The target was an Imm33-like domain-containing protein from Pseudomonadota.

Target sequence: MTAPTAPTPQQKAVCDRYGLPVLVPEDMIAVALATLGRSPIYGTRIALPEGGNVSWFIHCGDYSDAEDFYQPVHAEHLHERLPHVMNYLCLPAGARFIIDTEGYEDVWIEAPDPGTAEAP

Starting nanobody, numbered sequentially along the chain: EVQLLESGGGEVQPGGSLRLSCAASGFTLSDYLMSWYRQAPGKQREWVSHITPRGRTHYAESVKGRFTISRDNAKNTLYLQMSSLRAEDTAVYYCARLSIIGGIPKEVWGQGTLVTVKP

Predicted structure:
Amino acid sequence: MTAPTAPTPQQKAVCDRYGLPVLVPEDMIAVALATLGRSPIYGTRIALPEGGNVSWFIHCGDYSDAEDFYQPVHAEHLHERLPHVMNYLCLPAGARFIIDTEGYEDVWIEAPDPGTAEAP
Amino acid sequence: EVQLLESGGGEVQPGGSLRLSCAASGFTLSDYLMSWYRQAPGKQREWVSHITPRGRTHYAESVKGRFTISRDNAKNTLYLQMSSLRAEDTAVYYCARLSIIGGIPKEVWGQGTLVTVKP
Repeated sequence: MTAPTAPTPQQKAVCDRYGLPVLVPEDMIAVALATLGRSPIYGTRIALPEGGNVSWFIHCGDYSDAEDFYQPVHAEHLHERLPHVMNYLCLPAGARFIIDTEGYEDVWIEAPDPGTAEAP
Repeated sequence: EVQLLESGGGEVQPGGSLRLSCAASGFTLSDYLMSWYRQAPGKQREWVSHITPRGRTHYAESVKGRFTISRDNAKNTLYLQMSSLRAEDTAVYYCARLSIIGGIPKEVWGQGTLVTVKP
């Protein structure tokens, strides 16, 4: 059942503006809640891991590598704390966005970096 | 291996200028979001500026109009041109790449370069 997960016209418009396909978000998003209120706002969408339920990672201002930096948030409640990001949530895997409240916007698809693989 | 190496820090008088460099190796710098951060003694690290793969730039309000981020893709090097420096700009400056590594968001940092603006 995909109740209110259909893309809004505004979500489709962002994807169209950058020539990107539409991908509806999962119900859960990772948000750095301690960073809310800061600027700019950064979004990163990874490929959904097998068995995972989060692909979006959002923080504001400074990034931190603390293990508890991100917290899960229901996507349907995000508009209460971060209304400005709602239009970007249908960007595809690999998408990055940076926005602020003054009209700044940049969106791109990031080239994959596999990192250092852990050899068995 | 991914590495970032900052240079160009030093001591300057108020109102002076410096250019910081960040040499990147192990990746193509223009494919990623690249940022400058700084950390003053006893304070938390703060964002200064970024440049995106599309070449869009953004600055913290405290440095807007005084600092300019740029890159030279042929040299795979990020720059921060600082002018009209003030005592509050004294900090260790770091370049950083925030990117998807191994399927998760991660940052890669340089070791930093110290900028001291004399009171």

All structures and binding outcomes here were predicted by computer, and none was measured.

## Candidate 1: p.Lys106Asp

When p.Lys106Asp was modeled, the complex was destabilized relative to the starting design. The binder's Lys106, in CDR3, had only grazed target Tyr63, and aspartate found no lasting partner. Elsewhere, binder His50 lost its hydrogen bond to target Tyr42, while binder Ile100 lost its packing against target Ile46 and its backbone hydrogen bond to target Glu110. The cost therefore seemed indirect, and lysine stayed.

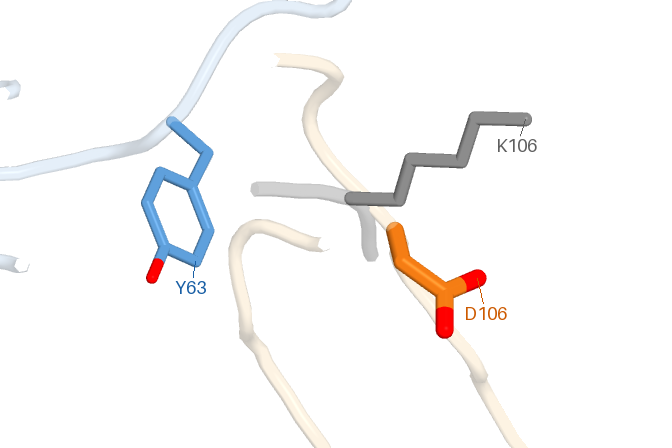
The p.Lys106Asp site beside target Tyr63, with the old side chain in gray, the new one in orange and the target in blue. Throughout, dashed lines are the polar contacts of just the one model drawn; the text goes by what most predictions agree on, which may be fewer bonds.

## Candidate 2: p.His50Met

The p.His50Met form was predicted to perform far worse than the starting design. In CDR2, His50 had hydrogen-bonded to target Tyr42 and Tyr104 while resting against target Ile98. The variant could not be placed reliably, so its contacts were unknown. Methionine presumably could not replace a compact ring that offered both packing and polar groups.

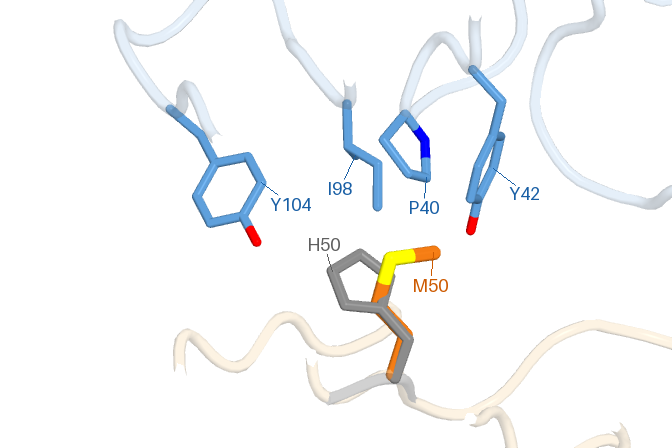
The p.His50Met variant overlaid on the earlier pose, with target Pro40, Tyr42, Ile98 and Tyr104.

## Candidate 3: p.Pro105Met

Under p.Pro105Met, the interface was expected to become stronger, making this the best design so far. The CDR3 proline had packed against target Thr44 and Phe57. Methionine kept Thr44, exchanged Phe57 for target Tyr63 and made a backbone hydrogen bond to that tyrosine. Binder His58 also gained packing with target Asp100, although binder His50 lost its bond to target Tyr42. A longer, flexible side chain and a backbone freed from proline's ring may have helped the loop settle against Tyr63.

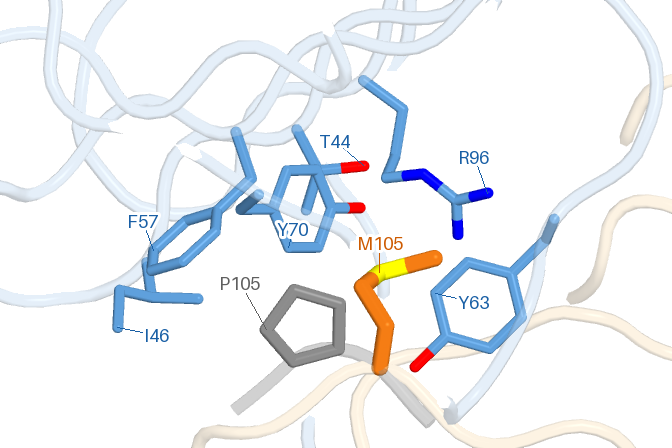
The p.Pro105Met site with target Thr44, Phe57, Tyr63 and their neighbors.

## Candidate 4: p.Thr52Met

The p.Thr52Met variant was predicted to bind far less tightly than the best design so far. Thr52, in CDR2, had hydrogen-bonded to target Asp106 and fitted against both that residue and target Trp108. No dependable binding arrangement emerged with methionine. Losing the hydroxyl and lengthening the side chain were both plausible causes.

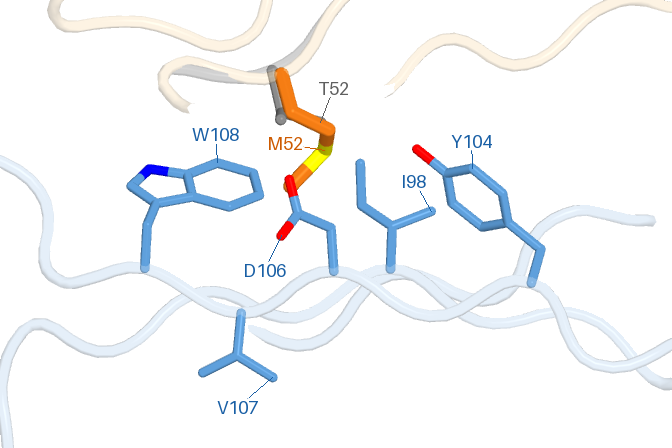
The p.Thr52Met variant laid over the earlier pose, near target Asp106 and Trp108.

## Candidate 5: p.Thr52Trp

Modeling p.Thr52Trp greatly destabilized the complex, again leaving the binder's placement uncertain. Tryptophan put a large ring system where threonine had sat against target Asp106 and Trp108. Together with the methionine result, this suggested a need for small size, a hydroxyl for Asp106, or both. Thr52 was retained.

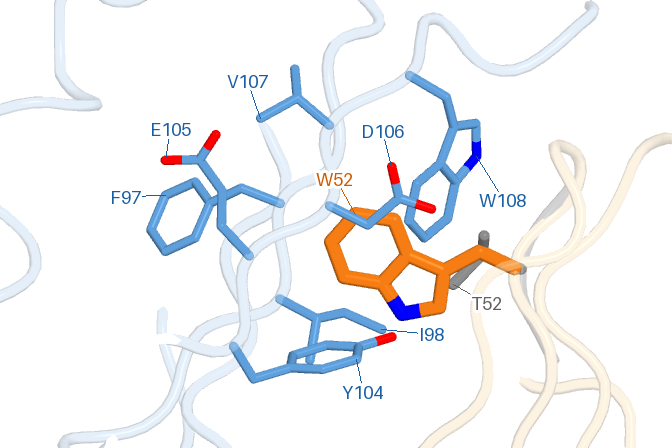
The p.Thr52Trp variant superimposed on the earlier pose, with target Ile98, Tyr104, Asp106 and Trp108.

## Candidate 6: p.Gly103Ser

In the predictions, the p.Gly103Ser form performed on a par with the best design so far. Glycine and serine at this CDR3 position both only brushed target Ile46, so the added hydroxyl apparently had little to offer. Packing between binder framework residue Trp47 and target Pro40 disappeared without an evident penalty. The mutation was not carried forward.

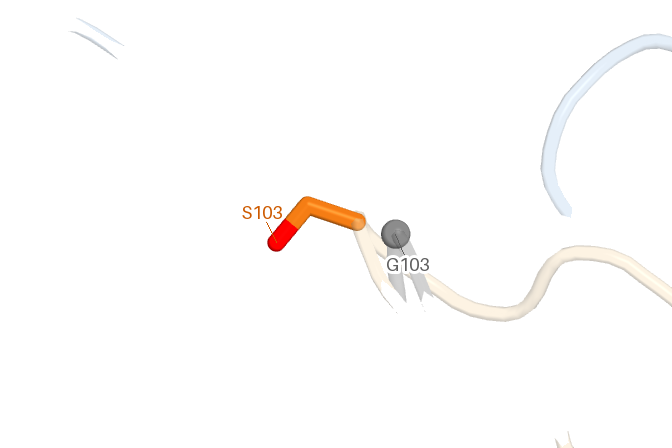
The p.Gly103Ser site, with no target residue near enough to be drawn.

## Candidate 7: p.Met105Tyr

With p.Met105Tyr, the computed interface became weaker. Methionine had packed against target Thr44 and Tyr63, with a backbone hydrogen bond to the latter. Tyrosine instead hydrogen-bonded to Thr44 and lay against target His59 and Tyr63. The backbone bond was gone, as was packing between binder His58 and target Asp100. The rigid ring may have fitted less comfortably than methionine despite its new contacts, and Met105 stayed.

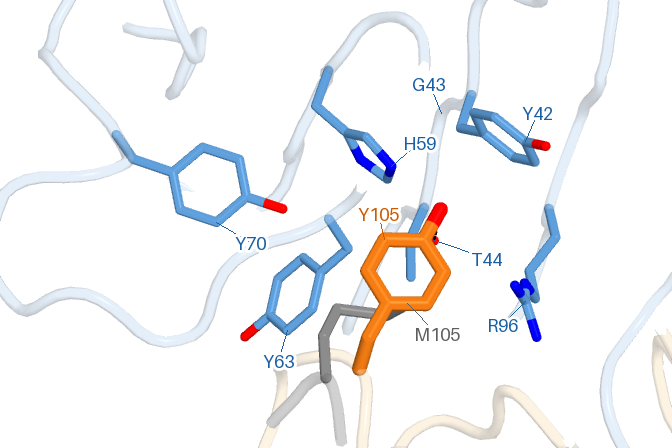
The p.Met105Tyr site among target residues including Thr44, His59 and Tyr63.

## Candidate 8: p.Leu98Asp

Predicted binding was far looser for the p.Leu98Asp variant than for the best design so far. The binder's Leu98, in CDR3, had packed against target Tyr63 and made a backbone hydrogen bond to target Arg96. Aspartate kept only the backbone bond and formed no salt bridge with the arginine.

Binder Met105 gained contact with target His59, but binder Leu33 and Trp47 lost packing against target Tyr42 and Pro40, respectively, and binder His58 lost a hydrogen bond to target Asp100. The likely problem was replacing hydrophobic packing with a charge that is costly to remove from water.

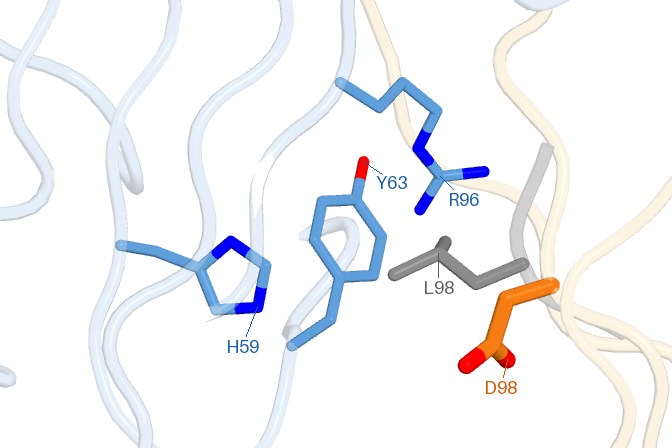
The p.Leu98Asp site with target His59, Tyr63 and Arg96.

## Candidate 9: p.His58Phe

When p.His58Phe was modeled, the stability of the complex was essentially unaffected. This CDR2 histidine had hydrogen-bonded to target Asp100 and packed against it and target Tyr104. Phenylalanine kept Tyr104 and reached target Pro40 in place of Asp100, while binder Trp47 lost its packing with Pro40 and binder His50 its packing with Tyr104. The new nonpolar contact may have roughly offset the losses. Histidine was kept.

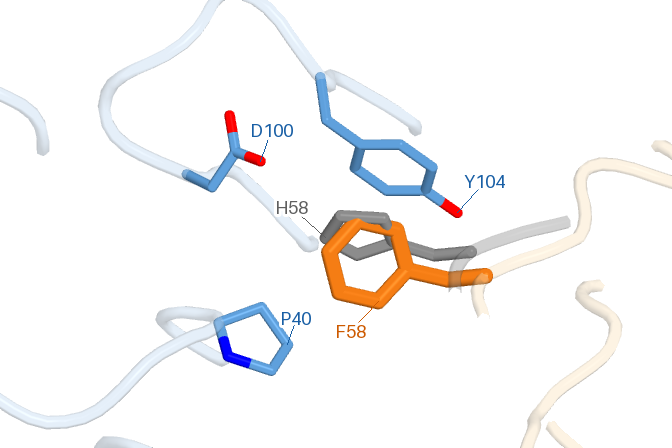
The p.His58Phe site with target Pro40, Asp100 and Tyr104.

## Candidate 10: p.Ser99Leu

The p.Ser99Leu form was computed to perform worse than the best design so far. Ser99, in CDR3, had made only glancing contact with target Arg96 and Glu110. Leucine packed against Glu110, and binder Tyr32 gained contact with target Ala111. However, binder Leu98 lost its packing with target Tyr63, binder Ile100 its backbone bond to Glu110, and binder His58 its packing with target Asp100. The extra bulk seemed to disturb its neighbors more than it helped.

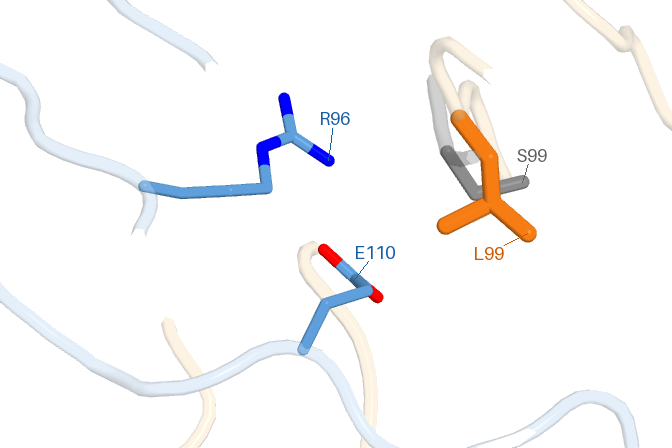
The p.Ser99Leu site beside target Arg96 and Glu110.

## Candidate 11: p.Arg54Tyr

Under p.Arg54Tyr, the interface was predicted to become much weaker. Arg54, in CDR2, had formed a salt bridge with target Asp106 and packed against target Tyr18, Asp106 and Trp108. Tyrosine retained only the Trp108 contact. Binder Glu107 also came close to the similarly charged target Asp65. Losing the salt bridge probably mattered most, since a neutral ring cannot complement a carboxylate as arginine does.

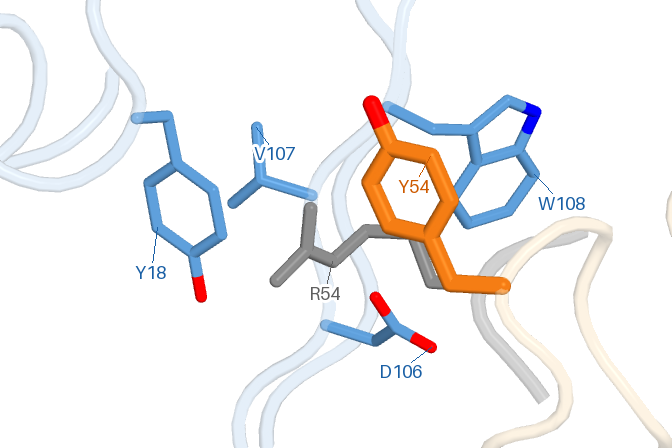
The p.Arg54Tyr site with target Tyr18, Asp106, Val107 and Trp108.

## Candidate 12: p.Arg54Trp

The p.Arg54Trp variant was expected to bind far less tightly than the best design so far. It gave no trustworthy pose from which to read contacts. Like tyrosine, tryptophan lacked the positive charge that had paired with target Asp106, supporting the inference that aromatic surface was no substitute here. Arg54 stayed.

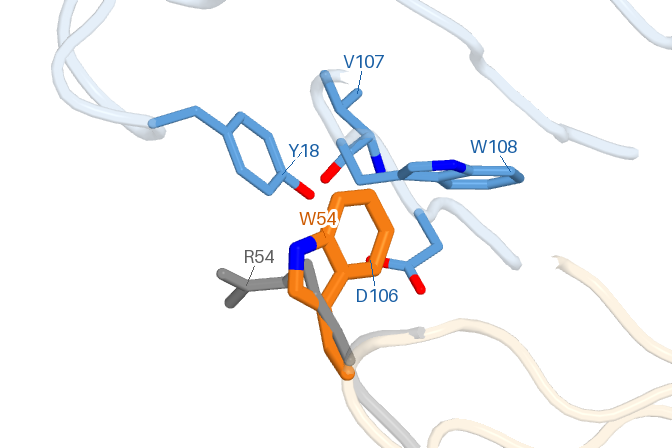
The p.Arg54Trp variant overlaid on the earlier pose, with target Tyr18, Asp106 and Trp108.

## Candidate 13: p.Tyr32Lys

Modeling p.Tyr32Lys left the complex about as stable as before. The CDR1 tyrosine had rested against target Glu110. Lysine formed salt bridges with target Glu110 and Asp113 and hydrogen-bonded to the backbone of target Ala111, while binder Trp47 lost contact with target Pro40. The charge pairs may only have repaid the lost packing and the cost of desolvating and ordering lysine. The mutation was not adopted.

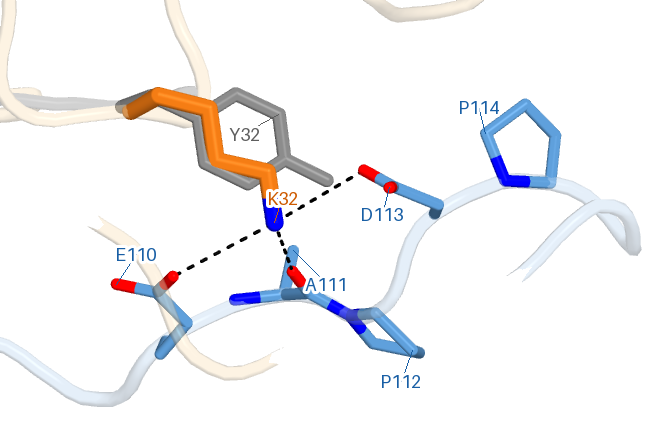
The p.Tyr32Lys site beside the target stretch from Glu110 to Pro114.

## Candidate 14: p.Glu107Leu

The p.Glu107Leu form was predicted to perform better than the best design so far, and was carried forward with Met105. Both glutamate and leucine at this CDR3 position packed against target Tyr63. Leucine probably suited the aromatic ring better, and it removed a negative charge from the vicinity of target Asp65.

Elsewhere, binder Trp47 gained a backbone hydrogen bond to target Asp62, and binder His50 gained a hydrogen bond and packing with target Tyr42 while losing packing with target Tyr104. Hydrogen bonds from binder His58 to target Asp100 and from the binder's Met105 backbone to Tyr63 also disappeared, so the effect may not have been purely local.

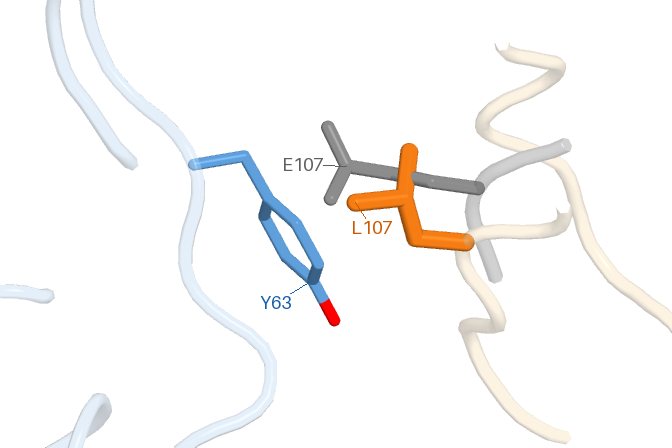
The p.Glu107Leu site next to target Tyr63.

## Candidate 15: p.Leu98Ile

With p.Leu98Ile, the modeled interface became stronger, giving a new best design so far. Like leucine, isoleucine packed against target Tyr63 and made a backbone hydrogen bond to target Arg96, so its own contacts did not explain the gain. Its different branching may have subtly reseated the binder: in CDR2, His50 regained packing with target Tyr104, Arg54 regained packing with target Trp108, and His58 recovered its bond to target Asp100 while losing contact with target Pro40.

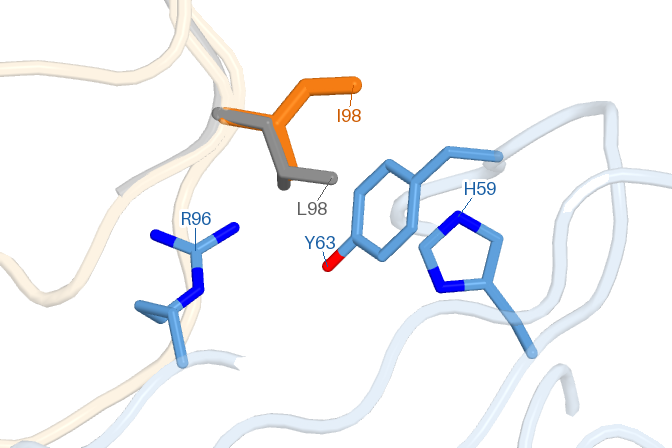
The p.Leu98Ile site with target His59, Tyr63 and Arg96.

## Candidate 16: p.Ile98Arg

The p.Ile98Arg variant was computed to bind far less tightly than the best design so far. Arginine hydrogen-bonded to target Thr44, but gave up the packing with target Tyr63 and the backbone bond to target Arg96, whose positive charge now lay close to its own.

The binder also shifted. Its Leu33 and Met105 gained backbone bonds to target Glu110 and Tyr63, respectively, but losses included the hydrogen bond from binder Trp47 to target Tyr42. Repulsion and lost hydrophobic packing were the likely causes, and isoleucine stayed.

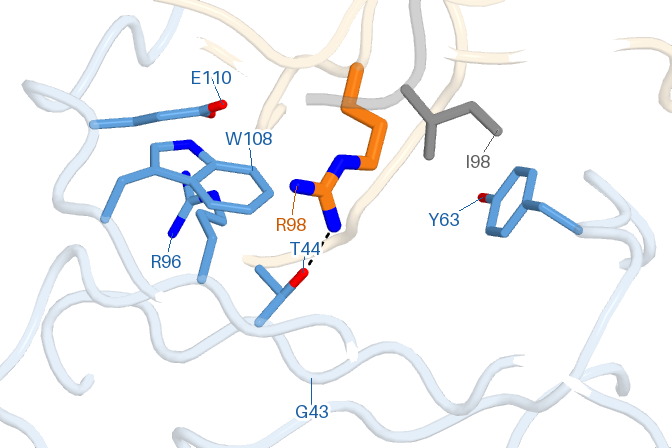
The p.Ile98Arg site among target residues including Thr44, Tyr63 and Arg96.

## The final design and what the target favored

The best design overall was candidate 15, which combined p.Leu98Ile, p.Pro105Met and p.Glu107Leu. It was predicted to bind far better than the starting nanobody, and its interface was modeled with confidence.

Final sequence: EVQLLESGGGEVQPGGSLRLSCAASGFTLSDYLMSWYRQAPGKQREWVSHITPRGRTHYAESVKGRFTISRDNAKNTLYLQMSSLRAEDTAVYYCARISIIGGIMKLVWGQGTLVTVKP

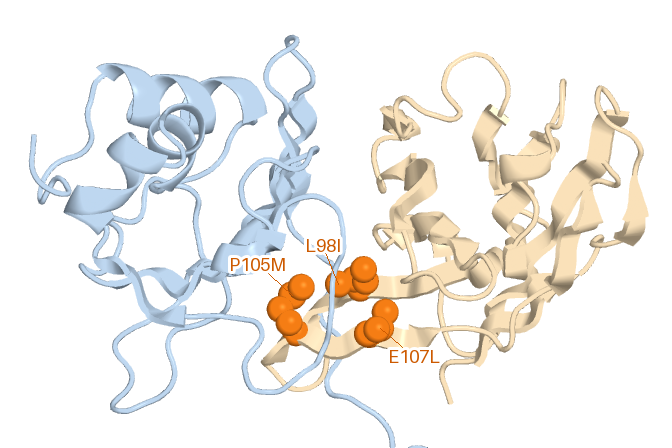
The whole final complex, with the target in pale blue, the binder in pale orange and the side chains that differ from the start as orange spheres.

Around target Tyr63, the predictions favored aliphatic, nonpolar side chains in CDR3: isoleucine at binder position 98, flexible methionine at 105 and leucine at 107. In CDR2 they favored the original polar residues, with His50 bonding to target Tyr42 and Tyr104, and small Thr52 and positive Arg54 engaging target Asp106 beside Trp108. Binder Leu33, Trp47 and Ile100 supplied further packing, and binder Arg97 paired with target Asp113, although none of these was varied.

Binder positions 32, 58 and 103 each tolerated the one replacement tried, without predicted benefit. The predictions argued most strongly against either charge at binder position 98, methionine at 50, bulky residues at 52 and aromatics at 54. They also disfavored leucine at 99, tyrosine at 105 and aspartate at 106, each of which came with lost contacts elsewhere in the interface.